# Side-chain swaps in a minibinder against a DUF3408 domain-containing protein

Target, a DUF3408 domain-containing protein or one domain of it: MSRGQLVGENVKLKKRLDKLSGICDVEDTYRAMIEQGQAERKAEKLEKEVSCVSEIIKKELIRRKVRFEPCFSANQLTNLLIDSINQ

Starting minibinder, 93 residues: SSLKKNLKKLAKLLKKISKSDSGDAEDYAEKALKVPSDVISEAFESEEDVEDEAEEVLELSNKYQKKSKSSILNKILGFIGFIIFVIIKSINQ

This is the structural model for those sequences.
């Protein structure tokens, strides 16, 4: 479903809510909820890609015989890698 | 080669981000999000000279991150810039 189609569906829902209720800020609240949901999905995709990169960096650290802890963050793994490259 | 091609793809997507309104910019950023893992993997396995291409991507990501008001767009641009910085350090001795 495209972003334009999603916006169109939201407008339809707003019109139905106005018909059924005199609730003052329903449109603004509904739009905020939709925007938050979209941001959360994109953040999840970002976290997945960060994890993918972390595993690639771990593989390279192993190849370079650099020790690390499995719980290290992407930043910590990167710093170890940069230190290894500079030596 | 694949590494140079992927870096040029990132630069192209970043340029599209700069020309787009916020909604379209986030869509382009989401497409760009998948490329960094391929790029860093290829950089570890390649001896290809891509310093110019990598520096262009880093400059674009930093430039557009400063202009962006979208939280998720900033995080994606920061991720891209971070990965390209690693690659530049890897090829610069």
């Amino acid at each position: 479903m495209s972003r334009g189609q999603l916006v169109g569906e939201n407008v339809k829902l707003k019109k139905r809510l106005d018909k059924l209720s005199g609730i003052c800020d329903v449109e603004d609240t509904y739009r905020a909820m939709i925007e938050q949901g979209q941001a959360e999905r994109k953040a999840e995709k970002l976290e997945k890609e960060v994890s993918c990169v972390s595993e690639i960096i771990k593989k390279e650290l192993i190849r370079r015989k650099v020790r690390f802890e499995p719980c290290f963050s992407a930043n910590q793994l990167t710093n170890l890698l940069i230190d290894s490259i500079n030596q | 080669s694949s590494l140079k091609k992927n870096l040029k793809k990132l630069a192209k997507l970043l340029k599209k981000i700069s020309k787009s309104d916020s909604g379209d910019a986030e869509d382009y950023a989401e497409k760009a999000l998948k490329v960094p893992s391929d790029v860093i993997s290829e950089a570890f396995e390649s001896e290809e000279d891509v310093e110019d291409e990598a520096e262009e991507v880093l400059e674009l990501s930093n430039k557009y991150q400063k202009k962006s008001k979208s939280s998720i767009l900033n995080k994606i641009l920061g991720f891209i810039g971070f990965i390209i910085f690693v690659i530049i350090k890897s090829i610069n001795q």

The site is helical, and the binder meets it with helices 2 and 4. At one end, target K42 and K45 form salt bridges with binder E26 and E30. In the middle, target L46, V50, V53, I56 and I57 offer a nonpolar surface to binder L33, I40, F44, F79 and I83. Further along, target T78 lies against binder F82 and V86.

All structures and binding effects here are computed predictions, with no experimental measurement behind them. Each mutant is made from, and compared with, the best design so far, called the template.

Mutant 1. Introduced into this binder, D27Q/K34Y/S37Y is a large setback for predicted binding. In the template, binder D27 and K34 only graze target K42 and E49, respectively, while S37 rests against target C52. The mutant cannot be placed on the target with confidence. A tyrosine may be too bulky for the space that serine occupies at 37, but the three swaps cannot be judged separately. None is kept.

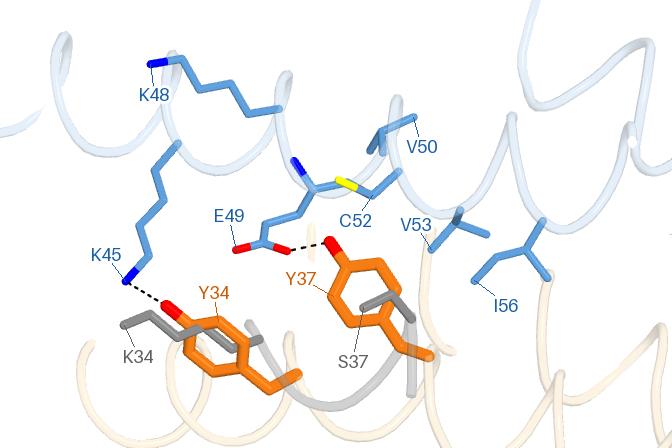
S37Y and K34Y near target E49, C52 and V53, with old side chains in gray, new ones in orange and target residues in blue. Here and below, any dashes link polar atoms that lie close in one sampled model; the discussion ignores those that don't recur across predictions.

Mutant 2. In this binder, K34H boosts predicted binding. Histidine, like the lysine before it, makes only marginal contact with target E49. The gain appears a helical turn away, where binder S37 now forms a hydrogen bond to E49, so the benefit may be indirect. This mutant becomes the template.

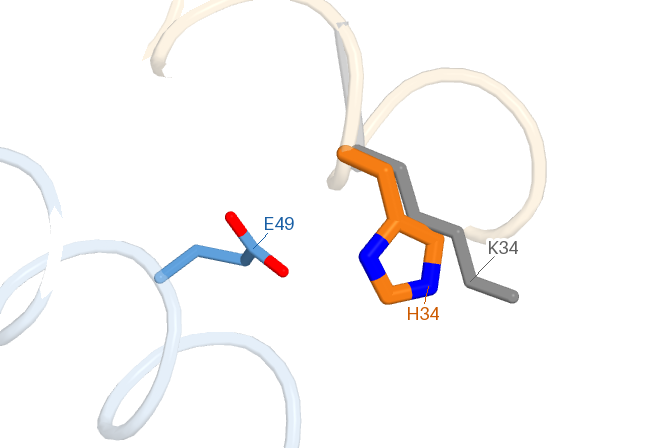
K34H beside target E49.

Mutant 3. All told, the D27N variant is expected to bind the target about as well as the template. In the current template, binder D27 forms a salt bridge with target K42, whereas the neutral asparagine only brushes that lysine. The bridge seems dispensable, perhaps because binder E26 and E30 still supply negative charge nearby. D27 stays.

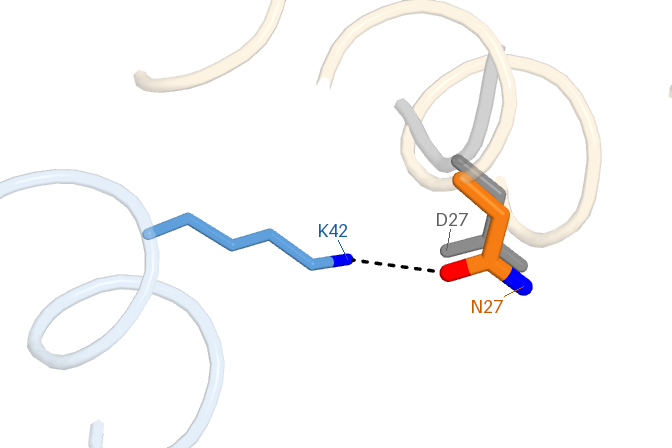
D27N beside target K42.

Mutant 4. The modelled interaction between the target and the I76V variant suffers. Binder I76, on helix 4, has just a light contact with target L46, yet removing one carbon leaves the complex without a reliable pose. So slight a contact does not readily explain the loss, though the longer side chain may help seal the nonpolar interface. The template keeps I76.

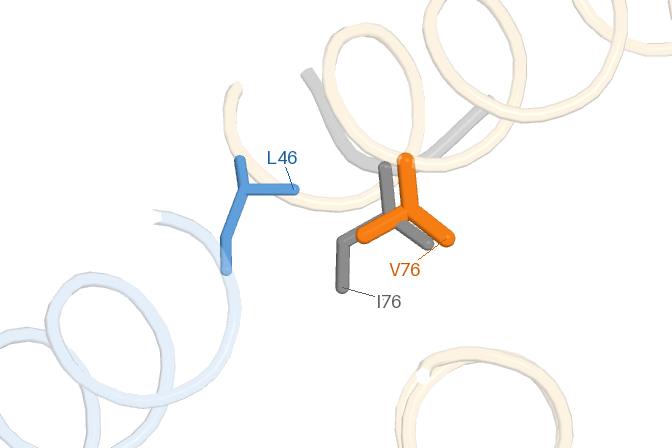
I76V beside target L46.

Mutant 5. Predicted affinity for K75R is essentially unaltered. Binder K75 hardly reaches target L46, while arginine lies against it. Further along helix 4, however, binder F85 loses its packing against target I82. The gain and the loss may cancel, and the swap is not carried forward.

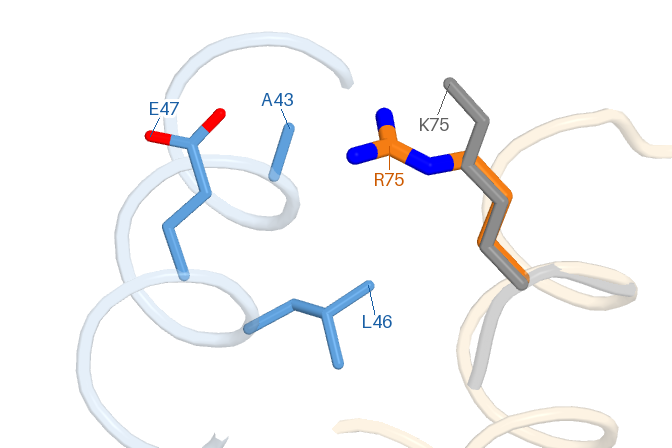
K75R with target A43, L46 and E47.

Mutant 6. The computed grip of the E26D/F44W/I72E variant on the target loosens sharply. In the template, binder E26 pairs with target K42, F44 sits against target I56, E60 and L81, and I72 covers target K42 and A43. No dependable pose emerges for the mutant. Aspartate shortens the reach of a charge, tryptophan needs more room, and glutamate puts a charge at a packing position. Any of these could be responsible, and all are dropped.

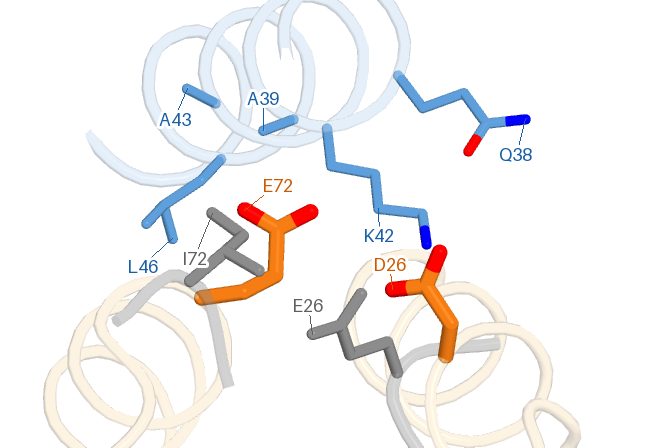
I72E and E26D near target A39, K42 and A43, with the mutant laid onto the template's pose.

Mutant 7. Introduced into this binder, L33E is a major setback for modelled binding. Binder L33, on helix 2, nestles against target K45 and L46, and with glutamate there the binder's placement becomes uncertain. Although the nearby lysine might seem to invite an acid, this position probably needs a nonpolar partner for L46 and the hydrocarbon stem of K45. Target E49 could also repel the new charge. L33 stays.

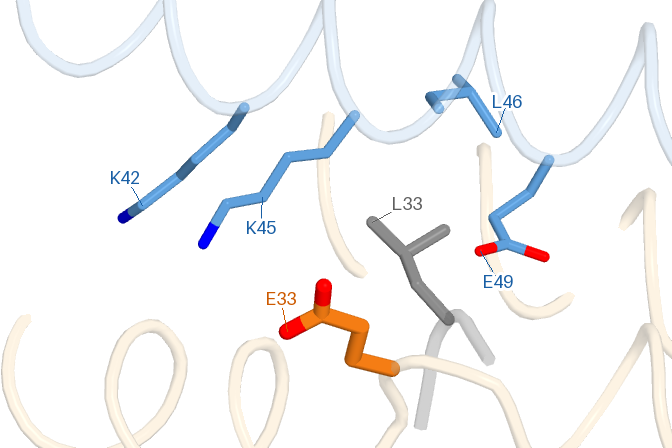
L33E among target K42, K45, L46 and E49, with the mutant superimposed on the template's pose.

Mutant 8. In this binder, F44K greatly reduces predicted binding. The ring of binder F44 spans target I56, E60 and L81, while the lysine mutant has no trustworthy pose. Lysine could in principle pair with E60, but that apparently cannot replace a broad hydrophobic contact with the two aliphatic residues. The template is unchanged.

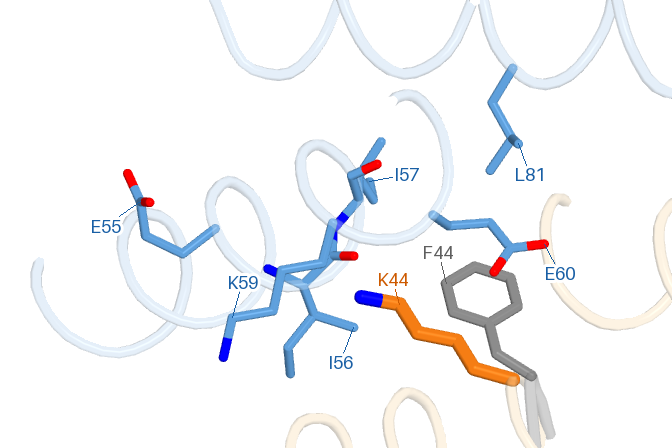
F44K near target I56, E60 and L81, with the mutant laid onto the template's pose.

Mutant 9. All told, the I40L variant is predicted to bind the target more strongly. On helix 2, leucine meets the same target residues as isoleucine, namely V53, I56 and I57, and binder F85 loses its packing against target I82. These contacts do not account for the gain. Leucine may fit the patch better, or its greater preference for helices may steady the binder. I40L joins the template.

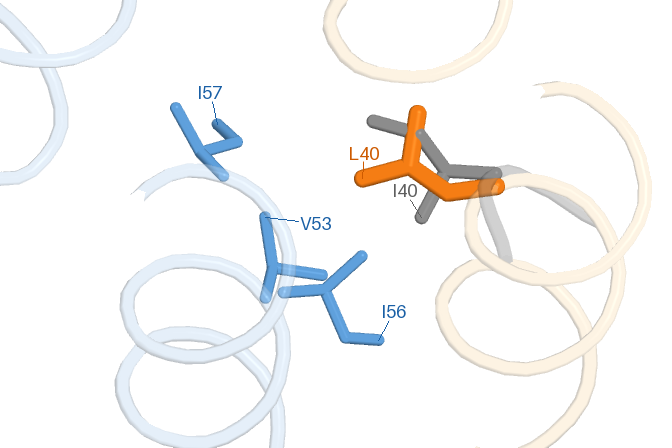
I40L against target V53, I56 and I57.

Mutant 10. The computed interaction between the target and the F82Y variant is largely unaffected. Tyrosine at binder position 82 keeps the ring's contact with target T78 and adds a hydrogen bond to target N75. Such a bond may bring little because both partners give up bonds to water to form it. The swap is not kept.

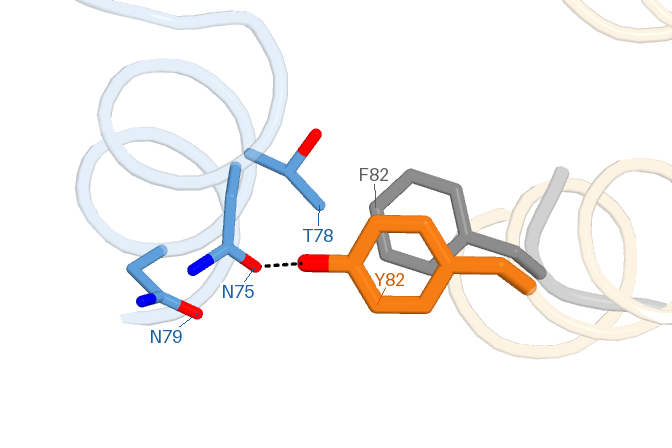
F82Y with target N75, T78 and N79.

Mutant 11. Predicted affinity for E30D/F85L/K89R is compromised. Binder E30 forms salt bridges with target R41 and K45 and lies along K42 and K45, but the shorter aspartate keeps only the K45 bridge. Binder D27 also loses its bridge to K42. On helix 4, L85 gives up the faint contact that F85 has with target I82, and R89 merely skims target I82 and I85. The thinner charge network is a plausible cause, although E30D is not tested alone. The template stands.

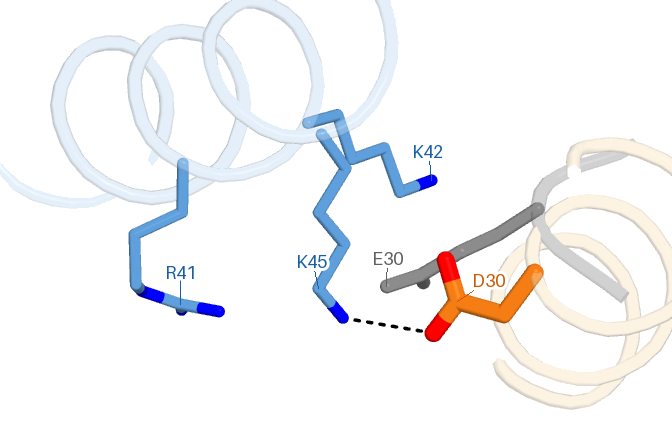
E30D facing target R41, K42 and K45.

Mutant 12. The modelled grip of the F82L variant on the target tightens. Leucine still rests on target T78, but the pose shifts. Binder F85 now packs against target I82 and binder K89 against target I85, while S37 loses its packing with target C52. The smaller side chain may let the end of helix 4 settle onto the two isoleucines. F82L is carried forward.

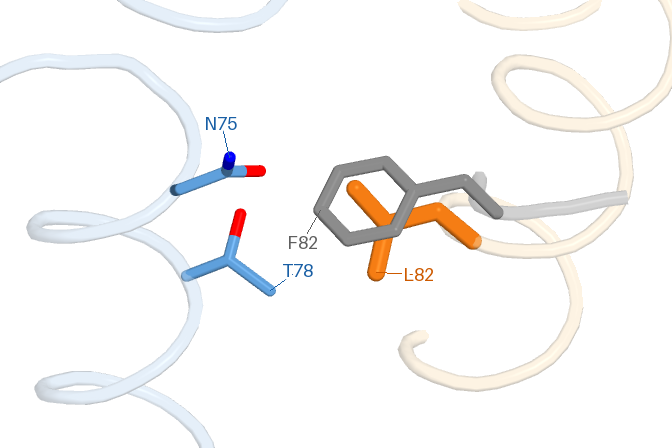
F82L with target N75 and T78.

Mutant 13. Introduced into this binder, S41G is a neutral change for predicted binding. The pose moves, but serine and glycine alike make only glancing contact with target I56. The side chain at this helix 2 position seems to contribute little in the current template, which keeps S41.

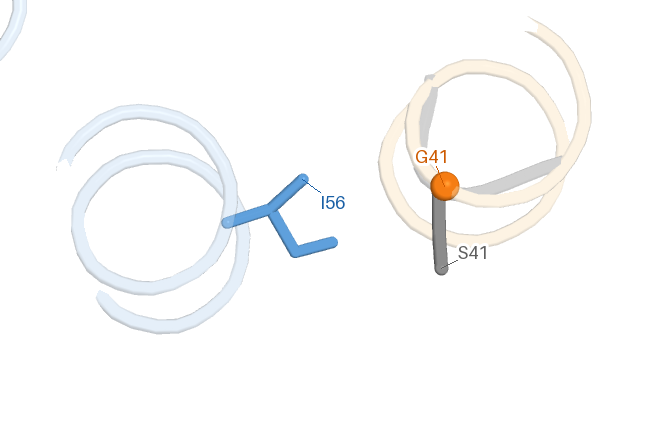
S41G beside target I56.

Mutant 14. In this binder, E30T/H34R/V86Q severely reduces computed binding. The mutant cannot be confidently positioned, so only the old contacts offer clues. Threonine cannot reproduce the salt bridges from binder E30 to target R41 and K45. Binder H34 lightly touches target E49, and V86 sits at the edge of target T78, L81 and I82, a mostly nonpolar spot that may suit glutamine poorly. No single swap can be blamed, and none is retained.

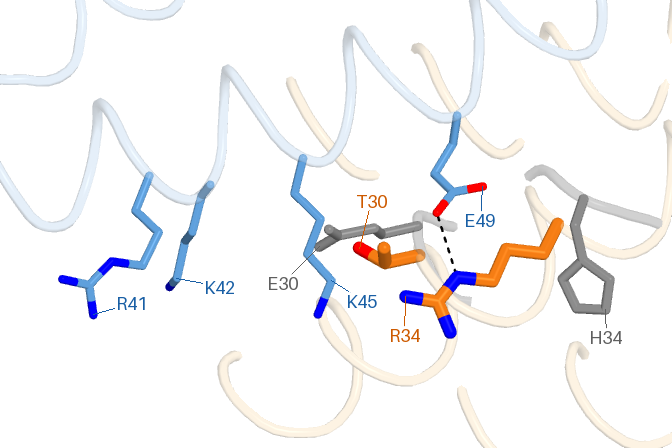
E30T and H34R with target R41, K42, K45 and E49.

Mutant 15. All told, the I76V/L82Y/K89L variant is expected to bind the target far more weakly. The pose shifts, with binder Y82 reaching target L17 as well as T78, and L89 reaching target I82 as well as I85. Meanwhile, V76 scarcely meets target L46, against which I76 packs in this template. Mutant 4 makes I76V a suspect, and a ring at binder position 82 may undo the benefit of leucine, but the effects are not separable here. The template is unchanged.

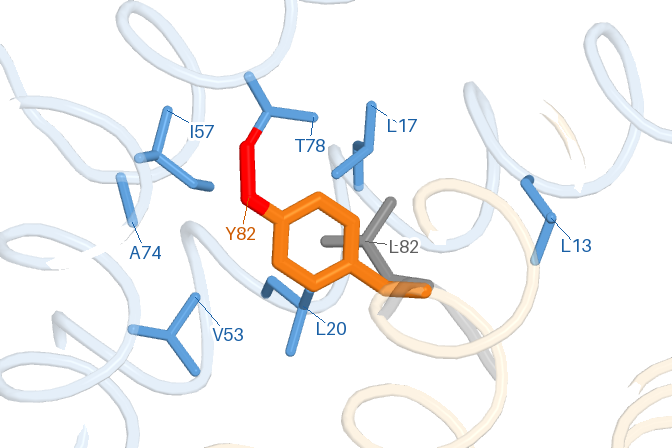
L82Y near target L17, V53, I57 and T78, with the old binder laid onto the new pose.

Mutant 16. The predicted interaction between the target and the S37A/K89Q/S90L variant benefits. Binder L90 packs against target I85, which serine barely reaches, and Q89 preserves the contact that lysine makes with I85. On helix 2, A37 gives up the hydrogen bond to target E49, and L40 loses its packing with target V53. Better nonpolar cover for I85 and alanine's preference for helices may outweigh these losses, though no swap is isolated. All three enter the template.

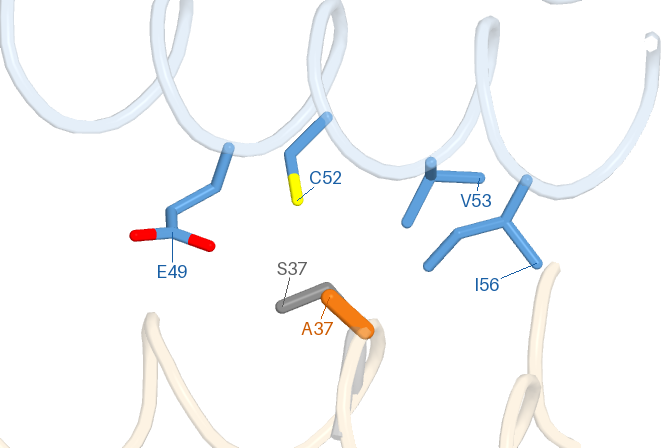
S37A with target E49, C52, V53 and I56.

Mutant 17. Computed affinity for F44E is compromised. The ring's packing against target I56, E60 and L81 is replaced by a negative charge close to that of E60. Binder V86 also trades target I82 for T78, and binder Q93 loses its packing with target I85. Repulsion may contribute, but since lysine also fares badly at 44, loss of the hydrophobic ring is the likelier common cause. F44 stays.

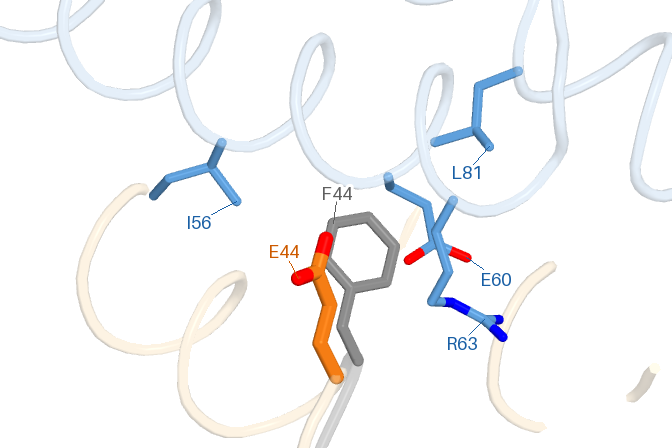
F44E with target I56, E60, R63 and L81.

Mutant 18. The predicted grip of the G23S variant on the target neither tightens nor loosens appreciably. Binder position 23 lies early in helix 2, where neither glycine nor serine makes a lasting contact with the target. The swap is not adopted.

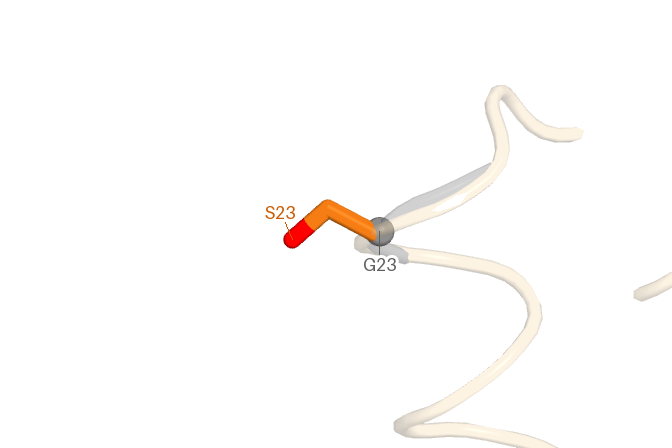
G23S, with no target residue close enough to be drawn.

The best design overall is mutant 16, which carries K34H/S37A/I40L/F82L/K89Q/S90L relative to the start. Its predicted binding is far better than that of the starting design, and its interface is modelled with confidence.

Final sequence: SSLKKNLKKLAKLLKKISKSDSGDAEDYAEKALHVPADVLSEAFESEEDVEDEAEEVLELSNKYQKKSKSSILNKILGFIGLIIFVIIQLINQ

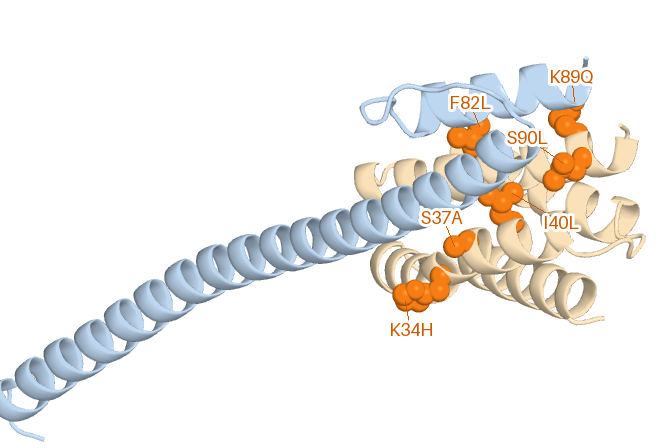
The whole final complex, with the target in pale blue, the binder in pale orange and the side chains that differ from the start as orange spheres.

The predictions favor a binder that lays a continuous nonpolar face along this target's helices. On helix 2, L33 covers target K45 and L46, position 40 meets target I56 and I57 and prefers leucine to isoleucine, and F44 spans target I56, E60 and L81. On helix 4, isoleucine does better than valine at 76, opposite target L46. Binder I72, F79 and I83 complete this face, though their individual contributions are untested. Leucine is favored over an aromatic ring at binder position 82, against target T78. Beyond it, binder F85 and V86 cover target I82, while Q89, L90 and Q93 gather around target I85.

Opposite target R41, K42 and K45, the favored designs carry acidic side chains. Binder E30 has the widest reach, although it and E26 are changed only alongside other swaps, and the charge on D27 appears optional. The predictions argue against a charge at binder position 44, an acid at 33 or a shorter side chain at 76, and more tentatively against bulk at 37 or the loss of glutamate at 30. An extra hydrogen bond or packing contact does not by itself ensure better predicted binding.